Reshaping a small helical binder for PilT

The starting design is a 63-residue minibinder set against a bacterial protein annotated as the twitching motility protein PilT. Every structure and every verdict on binding here comes from computation rather than experiment.

Target sequence: MILADSSIWIDFFKDTNNEKVDALVEYLSRERVISADLVVTEVLQGFRKDSDFLTAVDIFNSIPCHSVLGKEIALKSAENFRSLRKKGITIRKTADMILPTYCIENNIPLLQNDRDFEMIASELDLILL

Starting binder: MSLALKLIEGRIKVPRVERGEDPREYGITLDDIEELIREAEEAGRPAYDEIVRIFREFIEKHR

In silico complex, binder last:
Amino acid sequence: MILADSSIWIDFFKDTNNEKVDALVEYLSRERVISADLVVTEVLQGFRKDSDFLTAVDIFNSIPCHSVLGKEIALKSAENFRSLRKKGITIRKTADMILPTYCIENNIPLLQNDRDFEMIASELDLILL
Amino acid sequence: MSLALKLIEGRIKVPRVERGEDPREYGITLDDIEELIREAEEAGRPAYDEIVRIFREFIEKHR
């Protein structure tokens, strides 16, 4: 099972063709994708047309959704943020540590195209796709 | 709607129909699936190969 970051989902819905969207389509076709609840919110809130929103909801309802926060992940995300900062890596938004921390703690590969995740993976056990 | 989105939308409907749900309620026909296969094959992207395989199996089972 894999998780995809919001940017990959947004590219998929926007008809942006790239190798990461192709990977998402292949993983979806094989039923190997889970969603993160905070990613679902971030992606869905961006739709302006009700019909596009409802289509996206139907797709997210077709795959398992994981609640990725909670006290344990919140504490570990803060620990990871502080660890990276001590090594000269500052992640811009605190919330941006939640998804990668969840992926690390659960050994779930993250499908992404973001320099922040690349920097996190350079120091922590984040598996990138 | 993009081809990638159309293919995934079709993909999620196929398991529902196979579980005995009414395809008319989900708006999908064998002709719809055949058109999706044709579009996917014309695009020629390896990422679509698994979904085409699933659609072909669906067509064969429900003819």

The binder's first helix lays A4, L5, I8 and I12 across a largely hydrophobic patch that includes the target's F12, F13, V25, L28 and I59. Its third helix rests A47, Y48 and I51 along the target's D22, V25 and S29. Around them, salt bridges join binder R11 to target E31, R16 to D58, R45 to D22 and E50 to R30. Each candidate is compared with the parent, meaning the best design so far.

The first candidate is S2→G/E50→A. Binder S2 rests on the target's D15, while E50 lies against S29 and pairs with R30. With these changes, binding is predicted to weaken sharply. G2 and A50 only graze the target and the binder shifts, costing I8 its contact with I59 and separating I12 and R16 from D58. Losing the R30 salt bridge may loosen one edge, though the glycine could contribute too. The starting design remains the parent.

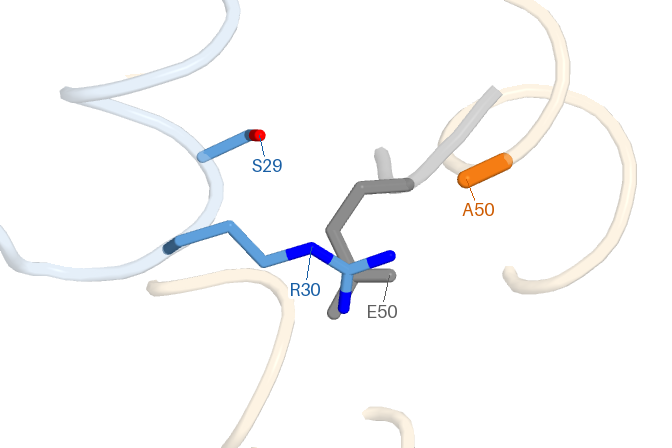
E50→A beside the target's S29 and R30, with the old side chain gray, the new one orange and target residues blue. Here and below, any dashes link polar atoms that lie close in one sampled model; the text goes by what most predictions agree on, which may be fewer bonds.

Next is I12→Y/I54→S. Binder I12 sits against the target's D58, I59 and S62, and I54 just brushes S29. This variant behaves as a poorer binder in the model and is set aside. Y12 hydrogen-bonds to the backbone of L28 and touches E31, S62 and I63, while S54 makes no lasting contact. L5 picks up I59, but I8 loses it and the R16 salt bridge goes. The bulky ring seems to find new partners at the expense of the existing fit.

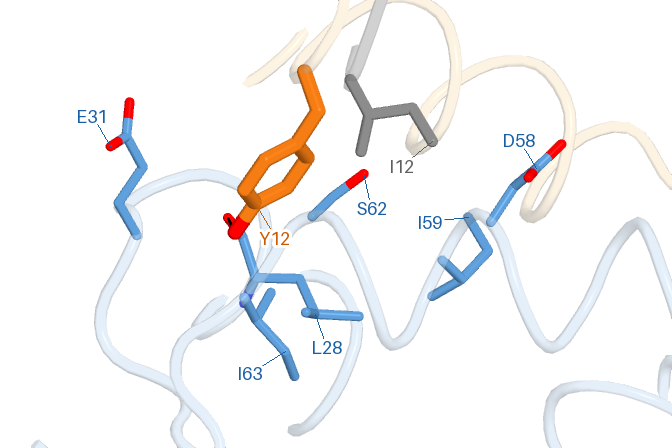
I12→Y among the target's L28, E31, D58, I59, S62 and I63.

E9→V/A47→E/I51→L alters binder residues that skim the target's T55, rest on D22 and lean on S29, respectively. For this trio, predicted binding is far lower, and the parent stays. The model cannot place the binder reliably, so there are no new contacts to read. A glutamate facing the acidic D22 is a plausible source of repulsion, but it is not tested alone.

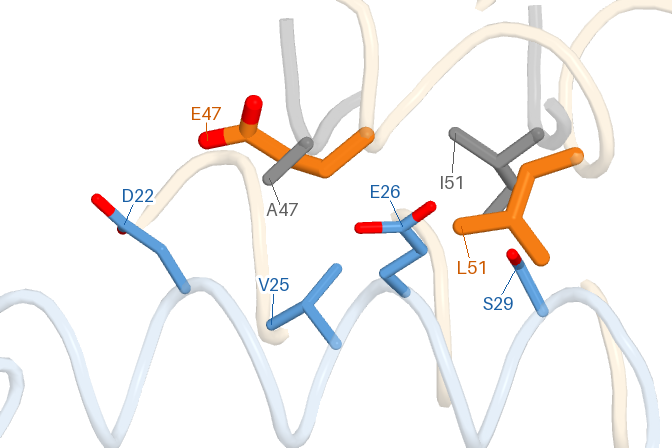
A47→E and I51→L facing the target's D22, V25, E26 and S29.

In P15→K/T29→D, the binder's first-helix proline only just reaches the target's E31, and its loop residue T29 is away from the interface. The pair is likely an improvement, and it becomes the new parent. K15 forms a salt bridge with E31 and a hydrogen bond to the backbone of S62, although I12 slips off D58. D29 stays clear of the target. Lysine suits this acidic neighbor, and removing a proline may also steady the helix, so position 15 is the likelier source of the gain.

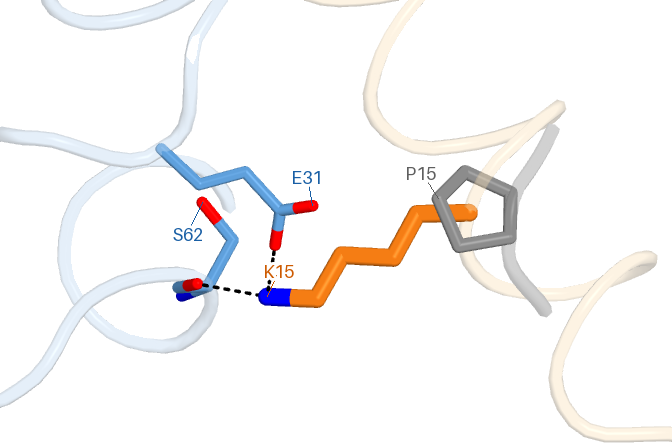
P15→K with the target's E31 and S62.

R45→Q/I51→M replaces the binder's loop arginine, which pairs with the target's D22, and the isoleucine against S29. This variant's affinity probably sinks below the parent's, so it is dropped. M51 still lies on S29, but Q45 hardly reaches D22, and I8 lets go of V25. A neutral amide cannot replace a charge pair, which may account for the loss.

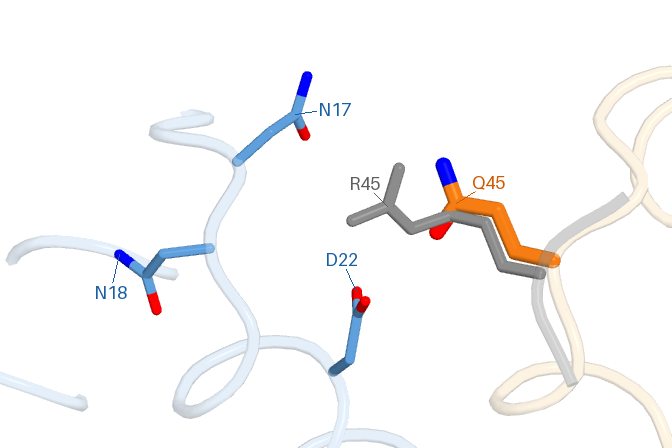
R45→Q near the target's N17, N18 and D22.

I12→L/R45→G/I54→L changes the binder's contact with target I59 and S62, its salt bridge to D22 and its glancing touch on S29. These substitutions greatly reduce predicted affinity and are not kept. No dependable arrangement of the two proteins emerges. Glycine removes the charge and makes the loop more flexible, while leucine branches differently from isoleucine, and either could matter.

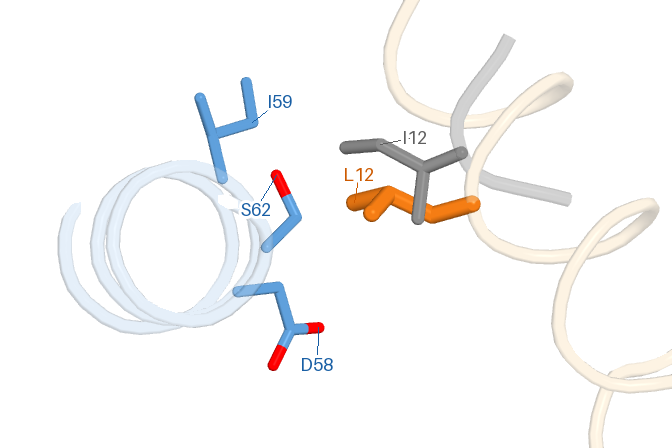
I12→L beside the target's D58, I59 and S62.

Then comes R11→L/I33→V/E60→A. Binder R11 hydrogen-bonds to the backbone of target S29 and pairs with E31, while I33 and E60 have no regular partner on the target. If these changes go in, binding is expected to weaken, so the parent holds. L11 lies against L28 and S29 without the arginine's polar bonds. R45 gains a hydrogen bond to N17, but I8 loses V25 and K15 loses its bond to S62. Those losses may explain the drop, though the two distant changes could affect the binder's own fold.

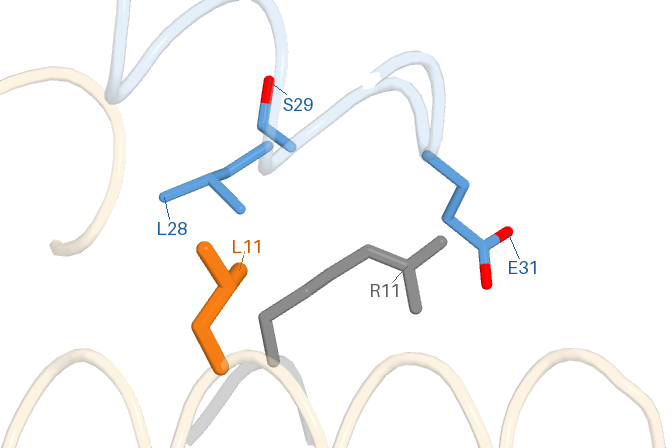
R11→L with the target's L28, S29 and E31.

R11→E/Y48→R reverses the charge of a binder residue paired with target E31 and replaces the ring covering V25. The modelled variant is a severely compromised binder and goes no further. Its position on the target is uncertain. Both changes look chemically awkward, since one sets acid against acid and the other brings a charge to a hydrophobic contact.

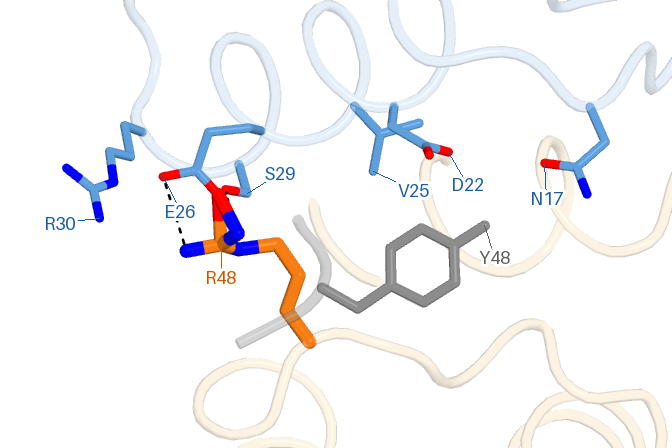
Y48→R near the target's D22, V25, E26 and S29.

S2→K/A4→R/I8→H works on the start of the binder. S2 touches the target's D15, A4 touches F12, and I8 nestles among F12, V25, L28 and I59. Here computed binding is much lower, with no trustworthy placement, and the parent is unchanged. A polar histidine in such greasy surroundings is a natural suspect, though the other changes cannot be cleared.

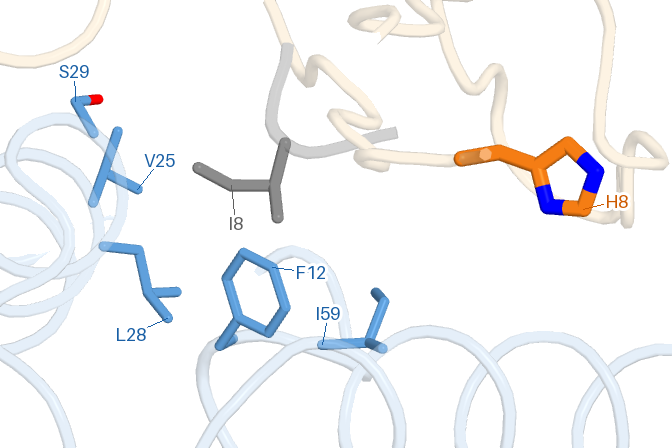
I8→H, with the variant laid onto the earlier design's pose, among the target's F12, V25, L28, S29 and I59.

A4→E/I12→V/Y48→W varies the binder residues lying on target F12, on I59 and S62, and on V25. It is likely a major setback and is discarded. The model settles on no convincing complex. Glutamate adds an acid near an already acidic stretch of the target, valine shortens one hydrophobic contact and tryptophan enlarges another, so several explanations remain open.

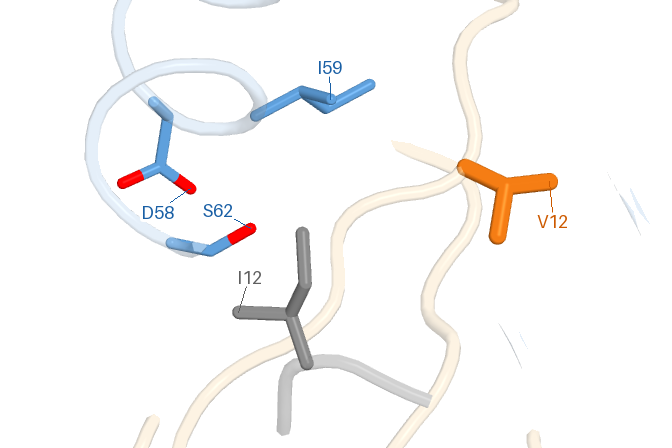
I12→V, with the variant laid onto the earlier design's pose, beside the target's D58, I59 and S62.

I8→L/R45→K makes conservative swaps at the binder's contact with target F12, V25, L28 and I59 and at its salt bridge to D22. Affinity probably falls below that of the parent, which stays. K45 keeps the salt bridge and adds a hydrogen bond to N17, but L8 holds only F12 and L28. Binder E9 also ends up near the like-charged D58, and K15 loses its bond to S62. The reduced packing suggests that shape matters at position 8 as well as hydrophobicity.

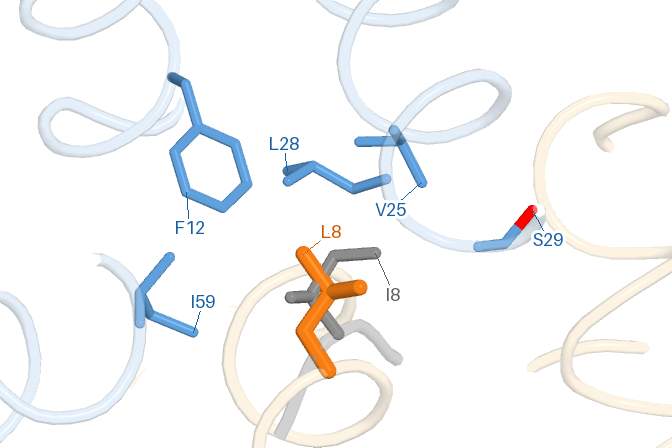
I8→L among the target's F12, V25, L28, S29 and I59.

A4→V/I8→F/Y48→K enlarges the binder's A4 and I8, both touching target F12, and removes the ring over V25. The substitutions cut predicted affinity steeply and are rejected. No reliable binding arrangement is found. Valine and phenylalanine may crowd each other around F12, and lysine is probably a poor cover for V25.

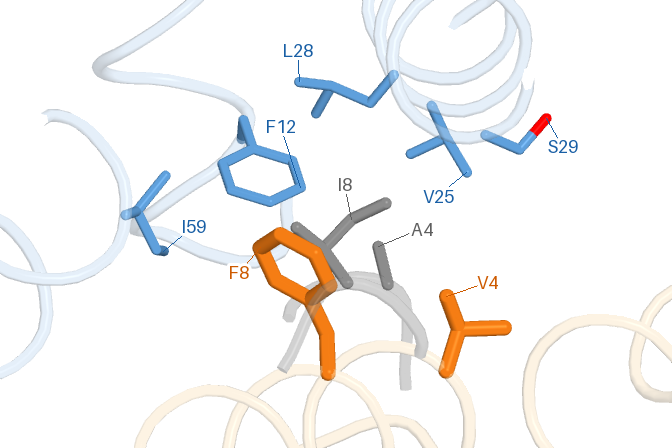
I8→F and A4→V facing the target's F12, V25, L28 and I59.

I12→E/K15→Y/R45→A takes on the binder residue against target I59 and S62, along with those paired with E31 and D22. With all three in place, binding is predicted to weaken drastically, leaving the parent as it is. The model again cannot position the binder with confidence. Removing positive charges and adding an acid near D58 presumably suits this acidic surface badly.

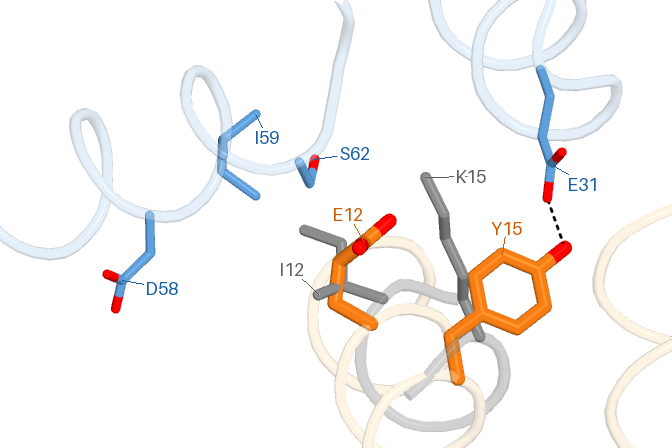
K15→Y and I12→E with the target's E31, D58, I59 and S62.

R11→N/I12→T/K15→N puts small polar residues in place of the binder's R11 and K15, both paired with target E31, and I12, which touches I59 and S62. The variant behaves as a weaker binder in the model and is not adopted. N11 keeps the hydrogen bond to the S29 backbone, T12 touches only S62, and N15 meets E31 without a charge. Binder R19 steps in to pair with E31, which apparently does not make up for the lost salt bridges and I59 contact.

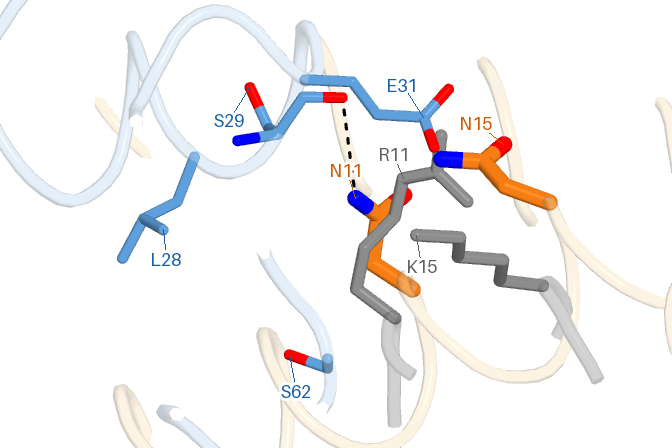
R11→N and K15→N near the target's L28, S29, E31 and S62.

K15→E/A47→K/I51→T changes the binder residues that meet target E31, D22 and S29, respectively. For this set, expected binding is far lower, so the parent stands. No credible placement is available to inspect. E15 would turn attraction to E31 into repulsion. Lysine near D22 looks reasonable by charge, but position 47 may have little room for it.

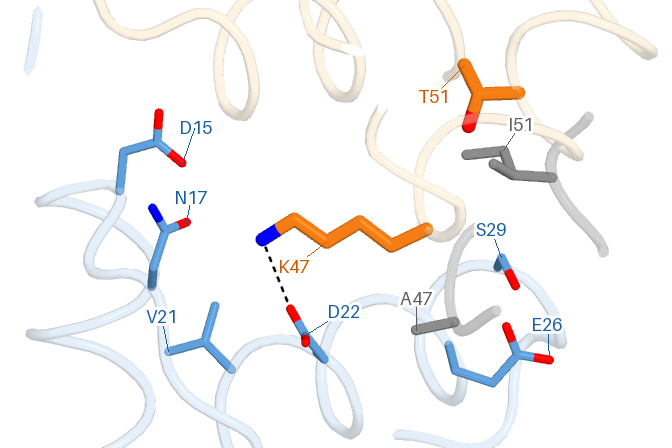
A47→K and I51→T near the target's V21, D22, E26 and S29.

In A4→K/E9→L/R11→L, binder A4 rests on target F12, E9 skims T55, and R11 bonds to S29 and E31. The combination is likely an improvement, and it takes over as parent. K4 lies along F12 and V21 and hydrogen-bonds to the backbones of F12, K14 and T16. L9 settles onto T55 and I59, while L11 keeps only S29. I8 loses V25, and K15 its bond to S62.

The lysine appears to cap the end of a target helix, where backbone carbonyls welcome a positive charge, and L9 trades an acid near D58 for hydrophobic contact. Since R11→L also appeared in a candidate that fared worse, K4 and L9 are the likelier contributors, though neither is isolated.

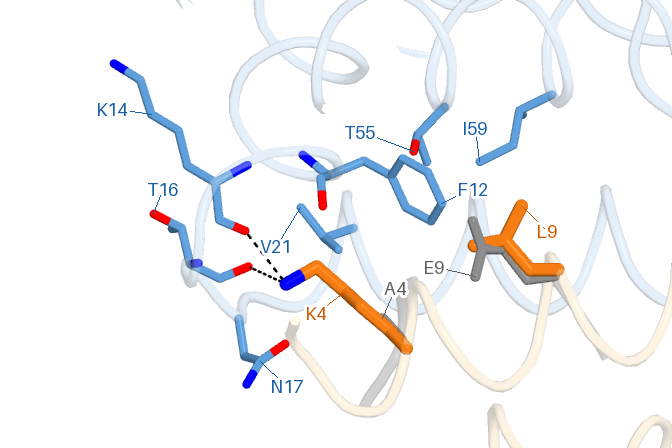
A4→K and E9→L with the target's F12, K14, T16, V21, T55 and I59.

K6→R/E18→Q/R56→K changes binder residues with no consistent target contact. This variant's affinity probably stays level with the parent's, and the parent is kept. The new side chains also stay off the target, although K4 gains a hydrogen bond to N17. Mild swaps away from the interface seem to matter little.

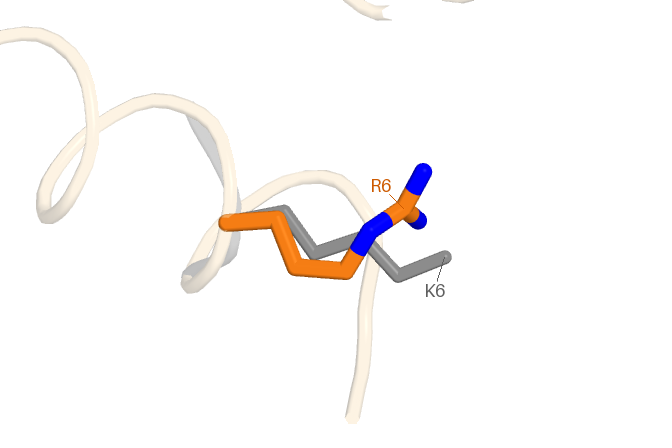
K6→R, with no target residue close enough to be drawn.

The best design therefore carries A4→K/E9→L/R11→L/P15→K/T29→D. It is predicted to bind far better than the start, with a confidently modelled interface.

Final binder: MSLKLKLILGLIKVKRVERGEDPREYGIDLDDIEELIREAEEAGRPAYDEIVRIFREFIEKHR

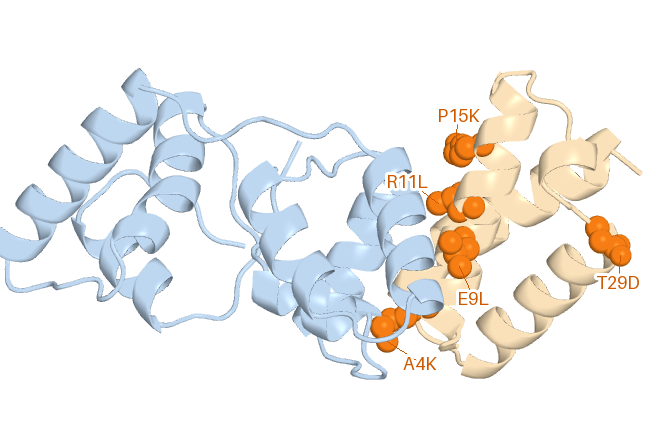
The whole final complex, with the target pale blue, the binder pale orange and side chains that differ from the start as orange spheres.

For this target, the predictions favor a hydrophobic first-helix face, with binder L5, I8, L9 and I12 covering target F12, F13, L28, T55 and I59. Every candidate that replaces isoleucine at 8 or 12 fares worse, always alongside other changes. On the third helix, they favor keeping a small A47 by target D22, Y48 over V25 and I51 on S29.

Around that core, they favor matched polar partners: binder K4 at the backbone of target F12, K14 and T16, K15 at E31, a positive residue at 45 for D22, and E50 at R30. Position 11 can give up its charge in a design that has K4, L9 and K15. The things to avoid, on these predictions, are acids facing target D22, E31 or D58, polar or bulky replacements at binder positions 8 and 12, and a charge in place of the ring at 48.